Q: What are the target and the starting binder?

The target, an imelysin-like domain-containing protein from Saccharospirillum: MLQRLFRIATSVLVALLLSGCERSAEALLDDYVTRVGRVLDAEPPAQQAMALPVYPRPRELLQSPQDIRLDLLDAWALRGCEVFVLIGERNSILGKLADPVIRLDYERRLLELLPACLNSDIELGDELRTELDNALAQKRATFHQHLWNATLANPDYSGYWTDGSTAIKPNDDIDAAGYATSQQALADLVANPMQSTQDDWLNVLQQTTQYPMGGHSLQSMRLAIQTLQQAEAMLNEAAADKRLCPMGPAMKEFGYARNVMANVFVGEVQPWLGEVDRRFLAGFNTLQALTDALGELSVGLTDYQQALDILHDDFRTVIRAQVQAWQSLIEACGGEVRR

The starting design, a 94-residue minibinder: SDLFDFTDELFDAIIEKHEDNETLVDSVRKAREKFEEFREENDDDSDLFLFDFENDDGDVEIYLYGNRDGDDLLVAAKIFDDEEGISHVQLDRS

A model of the two together, with the target as the first chain:
């Protein structure tokens, strides 16, 4: 029995090393659950079905900012200011179906150029100056709605969470992905939107769509929860019935269980769980920064953020429970465990 | 024992990896003190241990694993930090 199990374990390890560059997370976790079942002489329970949080449809999140047209204010009086050219080009810039990023940049430039004009030595009548001051105040009050439409209500952002359809691979080129860079850059732009350009926004959103690591991290956390719960159930049952020490002394199979814990759970699964957590937090922390910056507009994402937070807590809880299940198994057969 | 002595190197490795995080380093030092109490309460010739620690605020948790298989030693830490997330540190000696 021991030599046969050792040969099987050695052959599987060699095969995994030979194909390790292409191994999926599903294959890793299935191997782990299978090995736990074999050393405990137990059948893995069925996986629990689990729905992932769903990002609200961008169309349901869109704001409709009041459209204050400065060309309606007789913009000719602003001739001699750069803002006059911007207002004159409005219909060409925005077109009929303005992209939210293009609209954001138009409004940003207006908020920069109109005050610069009003603070110059331009001659305006008192009535027109009052009308422009009021329009400027209304534009400032609606700017955060344009920022919302360009970011959290933009399909290019929601894709970060919805488009990743596979679990994160173990031991691959993890740092080759631009997900952390794209999410940090997005947070930086939202923190200082008046200091950004249209190209900055377009580049960051393009990077966000290239690296949908939010979705990959959600798939990974679900996979981890579903599979670790299978192993946890087998480990806890075996601890409770003293399966590896039914006569008091530990059986040889206790040594095999320690090898699964050391070589598979500790050596392969745990590093992957840490990477999943890190990749999830990169996106989740950016989402928190965006919703903090956008205040009351972010109410449409409150349930989604809470669902992500609950999923992440469940993910950490099952990891903790897995460690505790191994502790229970080892302690049941006389191993040393901290109380 | 060789396993418990090797765990001292693990604590050093964790501190080196996280040296810029003073809260985590302080928690690791406290975990090390509690681990010494654990050593005194348990068989020094043990070839397997599990140990866990939570700091006073509950924002750092540290899970240690130690295993000796003949001449092969493995010690590992899984660290939960509310701010930095989950990390893993492992030392092997054959």
């Amino acid at each position: 029995m021991l030599q046969r199990l050792f040969r099987i374990a050695t052959s599987v390890l060699v095969a995994l090393l030979l194909s390790g560059c292409e191994r999926s997370a599903e294959a890793l976790l299935d191997d782990y659950v299978t090995r736990v079942g074999r050393v405990l002489d137990a059948e893995p329970p069925a996986q629990q079905a689990m729905a992932l949080p769903v990002y609200p449809r961008p169309r349901e999140l869109l704001q409709s900012p009041q459209d204050i047209r400065l060309d309606l204010l007789d913009a000719w009086a602003l001739r001699g200011c750069e803002v006059f050219v911007l207002i004159g080009e409005r219909n060409s810039i925005l077109g009929k179906l303005a992209d939210p990023v293009i609209r954001l940049d138009y409004e940003r430039r207006l908020l920069e150029l109109l005050p610069a004009c009003l603070n110059s030595d331009i001659e305006l009548g008192d009535e027109l100056r009052t009308e422009l001051d009021n329009a400027l105040a209304q534009k400032r009050a609606t700017f955060h709605q344009h920022l919302w439409n360009a970011t959290l209500a933009n399909p290019d952002y929601s894709g970060y969470w919805t488009d990743g359809s596979t679990a994160i691979k173990p031991n691959d080129d993890i740092d080759a992905a631009g997900y952390a860079t794209s999410q940090q850059a997005l947070a930086d732009l939202v923190a200082n939107p008046m200091q950004s350009t249209q190209d900055d926004w377009l580049n960051v959103l393009q990077q966000t769509t290239q690296y949908p690591m939010g979705g990959h991290s959600l798939q990974s956390m679900r996979l981890a929860i579903q599979t670790l719960q299978q192993a946890e159930a087998m480990l806890n049952e075996a601890a409770a019935d003293k399966r590896l020490c039914p006569m008091g002394p530990a059986m040889k199979e206790f040594g095999y269980a320690r090898n699964v814990m050391a070589n598979v759970f500790v050596g392969e699964v745990q590093p992957w769980l840490g990477e999943v957590d890190r990749r999830f937090l990169a996106g989740f922390n950016t989402l928190q920064a965006l919703t903090d910056a956008l205040g009351e507009l972010s109410v449409g994402l409150t349930d989604y953020q809470q669902a992500l937070d609950i999923l992440h807590d469940d993910f950490r809880t099952v990891i903790r429970a897995q460690v505790q299940a191994w502790q229970s198994l080892i302690e049941a057969c006389g191993g040393e465990v901290r109380r | 024992s060789d396993l418990f002595d090797f765990t001292d190197e693990l604590f050093d490795a964790i501190i080196e990896k996280h040296e810029d995080n003073e809260t985590l380093v302080d928690s690791v030092r406290k975990a090390r003190e509690k681990f010494e109490e654990f050593r005194e309460e348990n068989d020094d010739d043990s070839d397997l241990f599990l140990f866990d620690f939570e700091n006073d605020d509950g924002d750092v948790e540290i899970y240690l694993y130690g295993n000796r298989d003949g001449d092969d030693l493995l010690v590992a830490a899984k660290i939960f930090d509310d701010e930095e997330g989950i990390s893993h540190v492992q030392l092997d000696r054959s």

Where do they meet?

A: The binder's strands lie against a helical face of the target. That face offers nonpolar residues such as Met261, Val266, Ile319 and Ile330 among charged ones such as Arg258, Asp277, Arg316 and Arg320. All complexes here are modeled, and the binding outcomes are predicted from them, not measured. Each variant is compared with the reference, the best design so far.

Q: What does Asp47→Leu, in a binder loop, do?

A: Predicted affinity falls. Asp47 forms a salt bridge and a backbone hydrogen bond with the target's Arg258. The variant has no reliable placement on the target, so its contacts are unknown, but leucine cannot supply the negative charge, which is a likely cause.

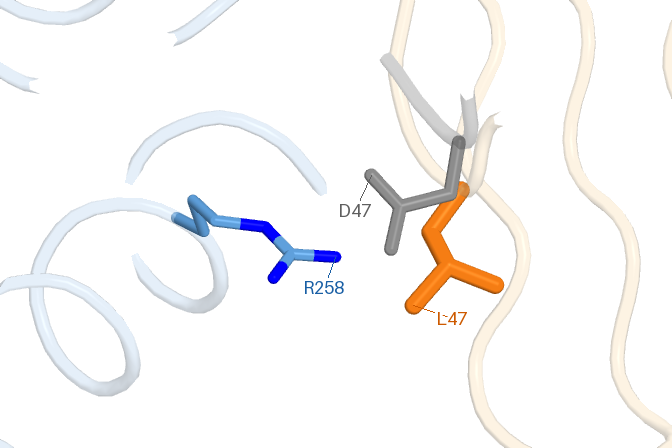
Asp47→Leu beside the target's Arg258, with the old side chain in gray, the new one in orange and target residues in blue. Only one of the repeated predictions is pictured each time, with dashes for its possible hydrogen bonds; the description keeps to bonds found in a majority of the models.

Q: And Leu48→Ile in the first strand, with Tyr65→Gln in the second?

A: Predicted binding is weaker. Leu48 rests against the target's Phe254, Arg258 and Ile330, while Tyr65 covers its Met261, Ala262 and Val266. Isoleucine branches closer to the backbone and glutamine replaces a ring with a polar amide, so either could spoil the packing. The variant's pose is uncertain, and the two effects cannot be separated.

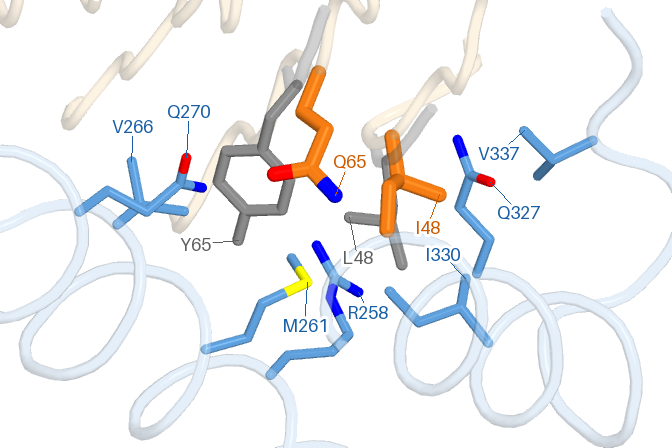
Leu48→Ile and Tyr65→Gln, with target residues including Arg258, Met261, Val266 and Ile330.

Q: What about Phe38→Ile in the second helix, with Ile86→Trp in the fourth strand?

A: The pair lowers predicted affinity. Phe38 has no lasting contact with the target in this reference. Ile86 fits against the target's Asp277 and Arg316 and makes a backbone hydrogen bond to Asp277. Tryptophan may be too bulky there, or the helix edit may disturb the binder itself; no dependable pose emerges to tell.

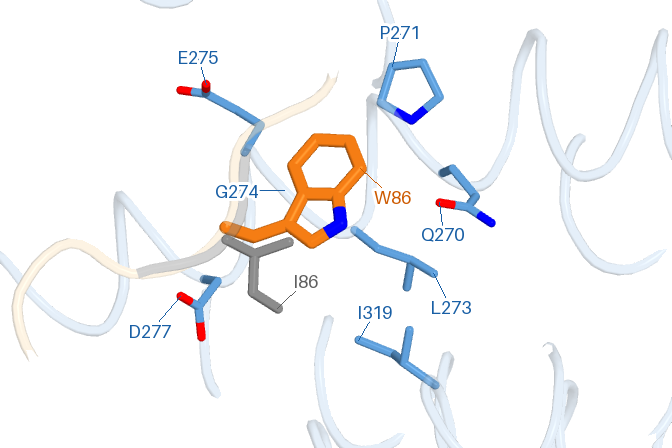
Ile86→Trp laid onto the reference's pose, near the target's Gln270, Gly274, Asp277 and Ile319.

Q: How does Ile86→Arg fare alone?

A: Predicted affinity is lower, with no well-defined binding mode. Arginine could in principle pair with the target's Asp277, but it would also bring positive charge near Arg316 and give up isoleucine's compact fit against both.

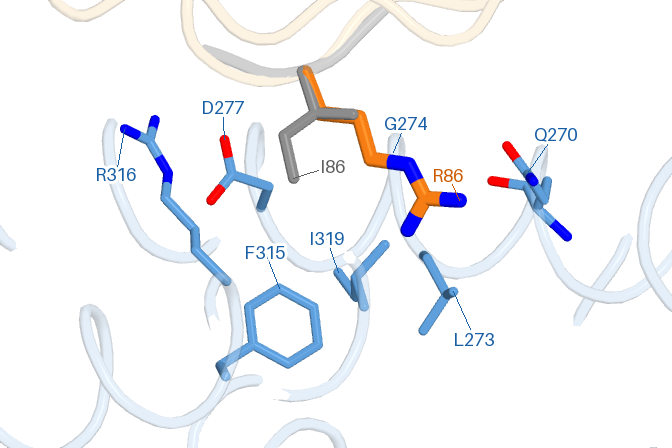
Ile86→Arg overlaid on the reference's pose, with the target's Asp277, Phe315 and Arg316.

Q: What happens with Asp52→Tyr, in the first strand?

A: Predicted binding weakens. Asp52 only grazes the target's Gln327, and the variant cannot be placed with confidence, so these contacts do not explain the loss.

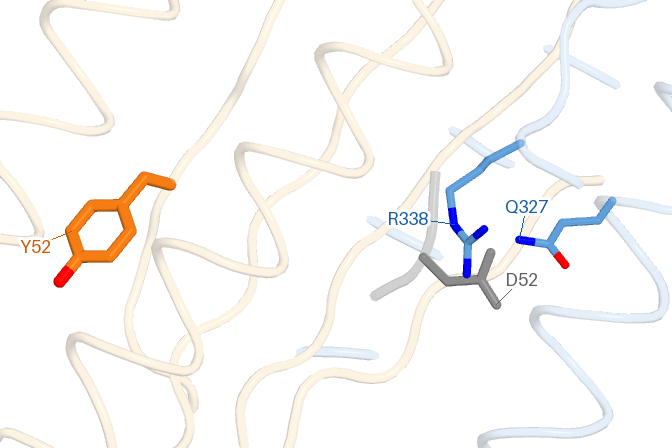
Asp52→Tyr set onto the reference's pose, beside the target's Gln327 and Arg338.

Q: And Tyr63→Phe in the second strand, with Leu74→Phe in the third?

A: Predicted affinity falls, and the pose is unresolved. In the reference, Tyr63 leans on the target's Val323 and Leu74 on its Ala262. One edit removes a hydroxyl and the other adds a rigid ring, and either could be responsible.

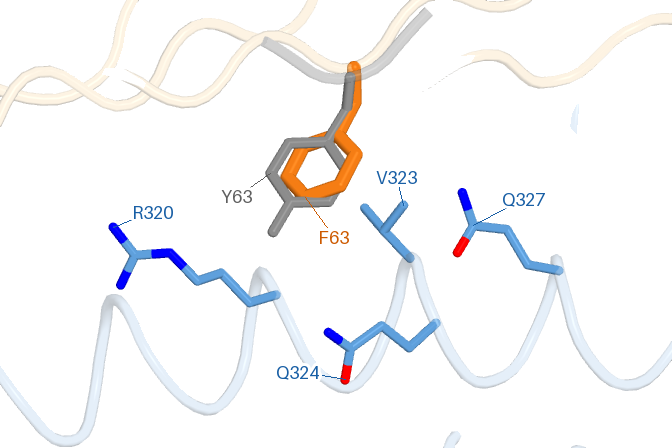
Tyr63→Phe with the target's Arg320, Val323, Gln324 and Gln327.

Q: What does Ile86→Gln give?

A: Weaker predicted binding, without a trustworthy pose. Glutamine is neutral and fairly close to isoleucine in size, so charge and bulk alone cannot account for all the losses here. Together, the variants suggest that a compact, branched, nonpolar side chain suits the space by the target's Asp277 and Arg316.

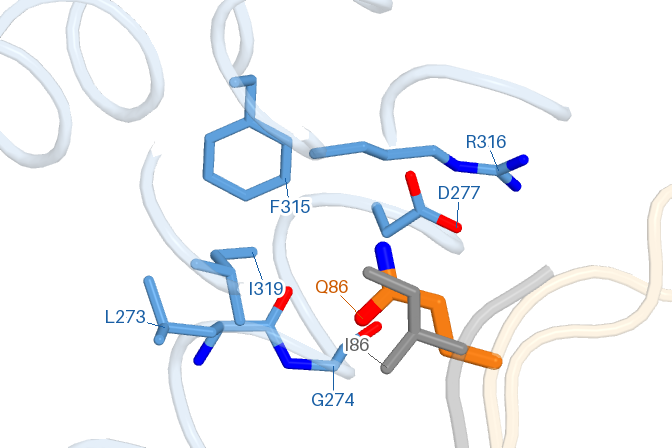
Ile86→Gln laid onto the reference's pose, near the target's Asp277, Arg316 and Ile319.

Q: How about His88→Leu, further along that strand?

A: Predicted affinity is lower. His88 lies against the target's Pro271, and flat rings often pack well on proline. Leucine may lose that fit, though its own placement is unclear. The starting design is still the reference.

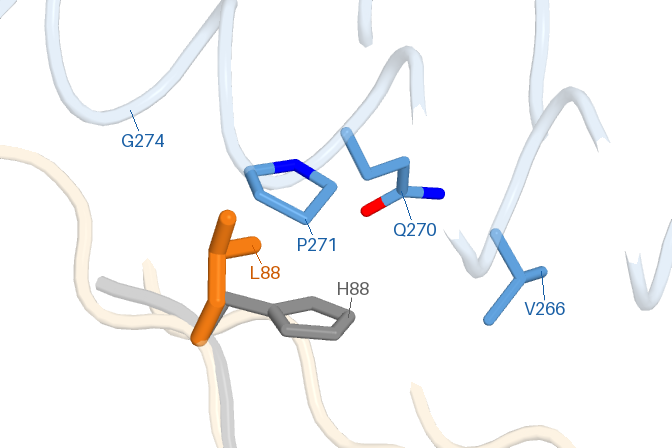
His88→Leu overlaid on the reference's pose, with the target's Val266, Gln270, Pro271 and Gly274.

Q: What does Leu74→Lys do in the third strand?

A: Predicted affinity rises sharply, and this variant becomes the reference. Lysine touches the target's Ala262 just as leucine does, so that contact does not explain the gain. One possibility is that its hydrocarbon stem keeps the packing while its charged tip is better suited to surrounding water.

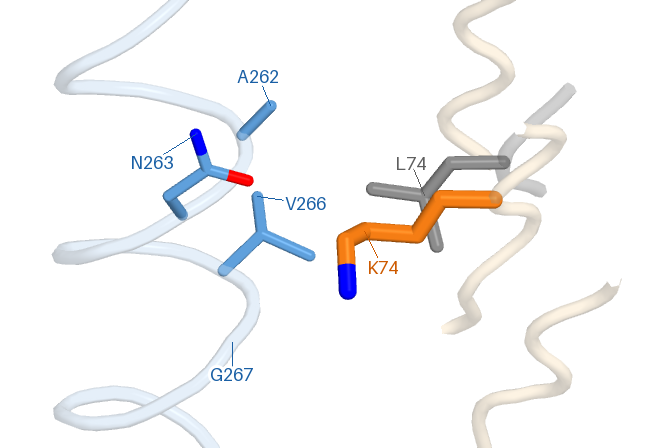
Leu74→Lys beside the target's Ala262, Asn263, Val266 and Gly267.

Q: And Phe38→Trp in the second helix, with Phe49→Leu in the first strand?

A: Predicted binding is much stronger, and both edits join Lys74 in the reference. With Lys74 present, Phe38 already meets the target's Arg338, and tryptophan keeps that contact. Phe49 brushes the target's Glu336, whereas Leu49 has no consistent partner, and the binder's Leu50 loses contact with the target's Gln327. None of this clearly explains the gain, and this variant alone cannot assign it to either edit.

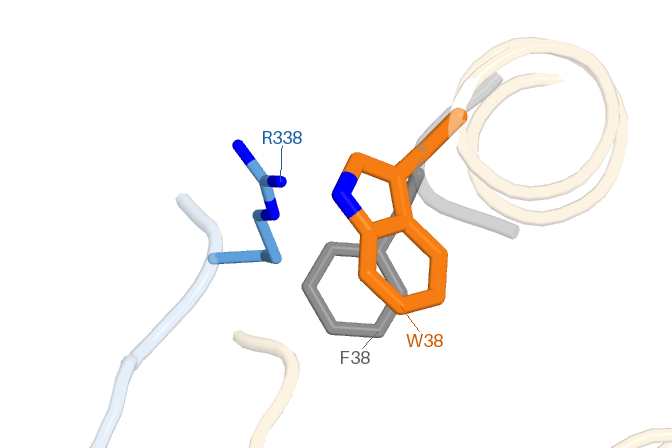
Phe38→Trp next to the target's Arg338.

Q: What about Asp72→Val with Lys74→Ala, both in the third strand?

A: Predicted affinity falls steeply, so neither is kept. Asp72 has no regular target contact, Lys74 lies against the target's Ala262, and the variant has no convincing pose. Losing lysine is a plausible cause, given its earlier benefit, but removing the charge at position 72 may also matter.

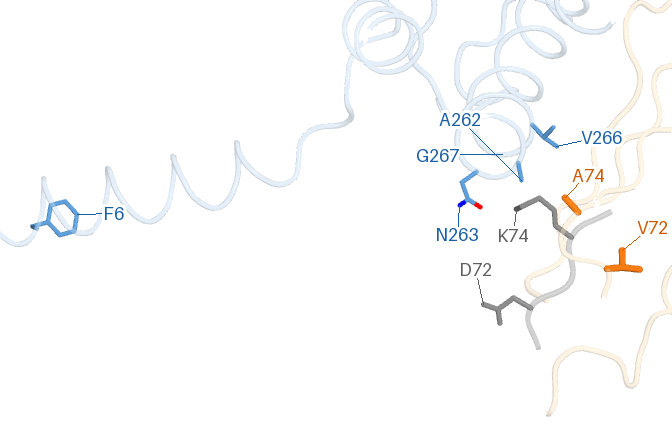
Lys74→Ala and Asp72→Val, with target residues including Ala262, Asn263 and Val266.

Q: How does Leu50→Val, in the first strand, fare?

A: Predicted binding is far weaker, and leucine stays. Both side chains touch the target's Val337, and both residues keep a backbone-to-backbone hydrogen bond with its Arg338. Valine, however, meets the target's Gln327 instead of Ile330, and the binder's Leu48 loses Ile330 too. The binder's Asp81 also loses a backbone hydrogen bond to the target's Arg316, while Asn67 gains contact with the target's Ala262. Valine seems too short to maintain the nonpolar cluster around Ile330.

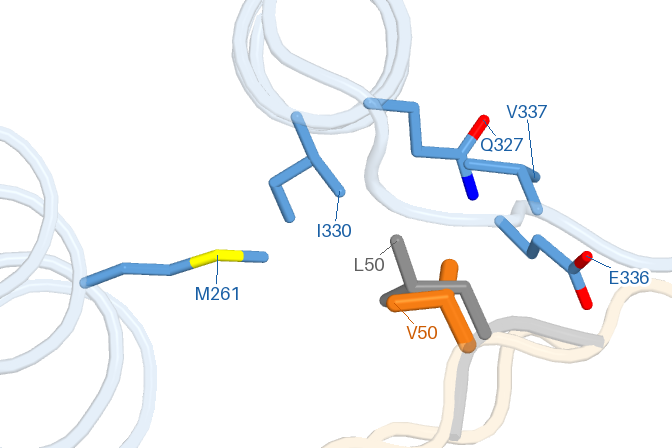
Leu50→Val among the target's Met261, Gln327, Ile330 and Val337.

Q: And Lys78→Leu, in the third strand?

A: Predicted affinity is higher, and Leu78 enters the reference. Lys78 packs against the target's Gln270 and hydrogen-bonds to it, including to its backbone. Leucine keeps only the packing, but the binder's Phe80 now reaches the target's Arg316, and Ile86 reaches the target's Gly274. A shorter, uncharged side chain may let the surfaces settle closer, outweighing the lost hydrogen bonds.

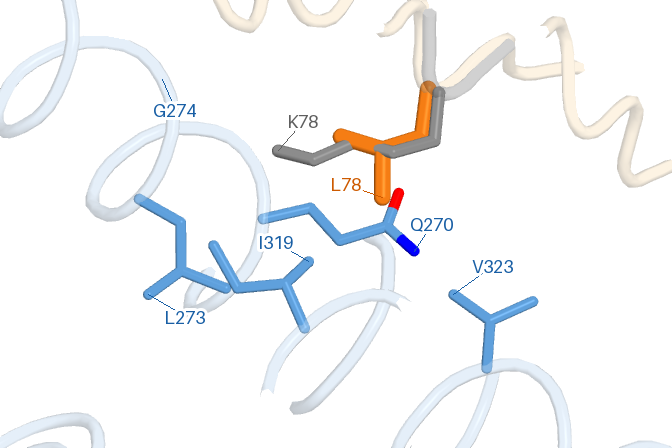
Lys78→Leu with the target's Gln270, Leu273, Gly274 and Ile319.

Q: What happens with Trp38→Phe, restoring the original helix residue?

A: Predicted affinity is about the same, and the reference keeps Trp38. Either ring lies against the target's Arg338. This suggests that Phe49→Leu supplies much of the earlier pair's gain, perhaps through the binder's own packing, although this comparison has Leu78 present.

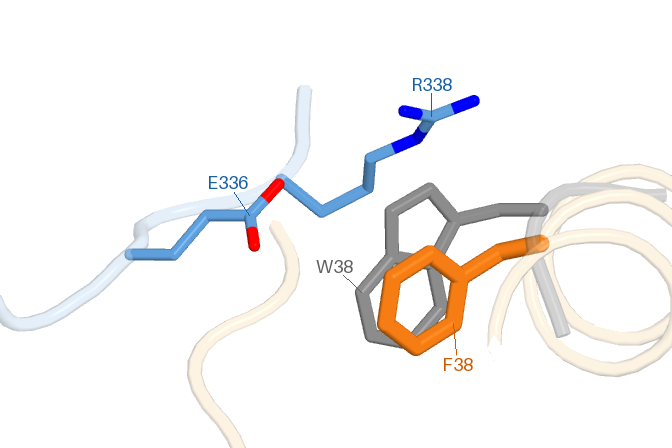
Trp38→Phe near the target's Glu336 and Arg338.

Q: Which design is best overall?

A: The one carrying Phe38→Trp, Phe49→Leu, Leu74→Lys and Lys78→Leu. Its predicted binding is far stronger than the starting design's, and its interface is modeled with confidence.

Its sequence: SDLFDFTDELFDAIIEKHEDNETLVDSVRKAREKFEEWREENDDDSDLLLFDFENDDGDVEIYLYGNRDGDDLKVAALIFDDEEGISHVQLDRS

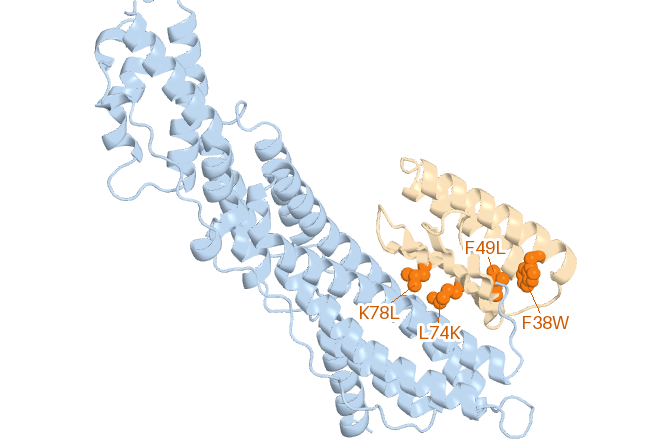
The final complex, with the target in pale blue, the binder in pale orange and side chains that differ from the start as orange spheres.

Q: So what does this target want from a binder?

A: The predictions favor nonpolar packing along the binder's strands: Leu48 and Leu50 reaching the target's Ile330, Leu78 against its Gln270, and Ile86 by its Asp277 and Arg316. The binder's Tyr63, Tyr65, Phe80 and His88 add ring contacts, though only His88 is changed in isolation. Lysine is favored at position 74, leucine probably at 49, and either phenylalanine or tryptophan serves at 38.

Acidic residues complement the target's arginines. In the final model, the binder's Asp47, Asp52, Glu61 and Asp82 pair with Arg258, Arg339, Arg320 and Arg316, respectively, and the backbone at binder positions 50 and 52 hydrogen-bonds to that of the target's Arg338.

The predictions argue against trading Asp47 or Asp52 for large uncharged residues, shortening Leu50, placing bulky or polar side chains at 86, or replacing His88 with leucine.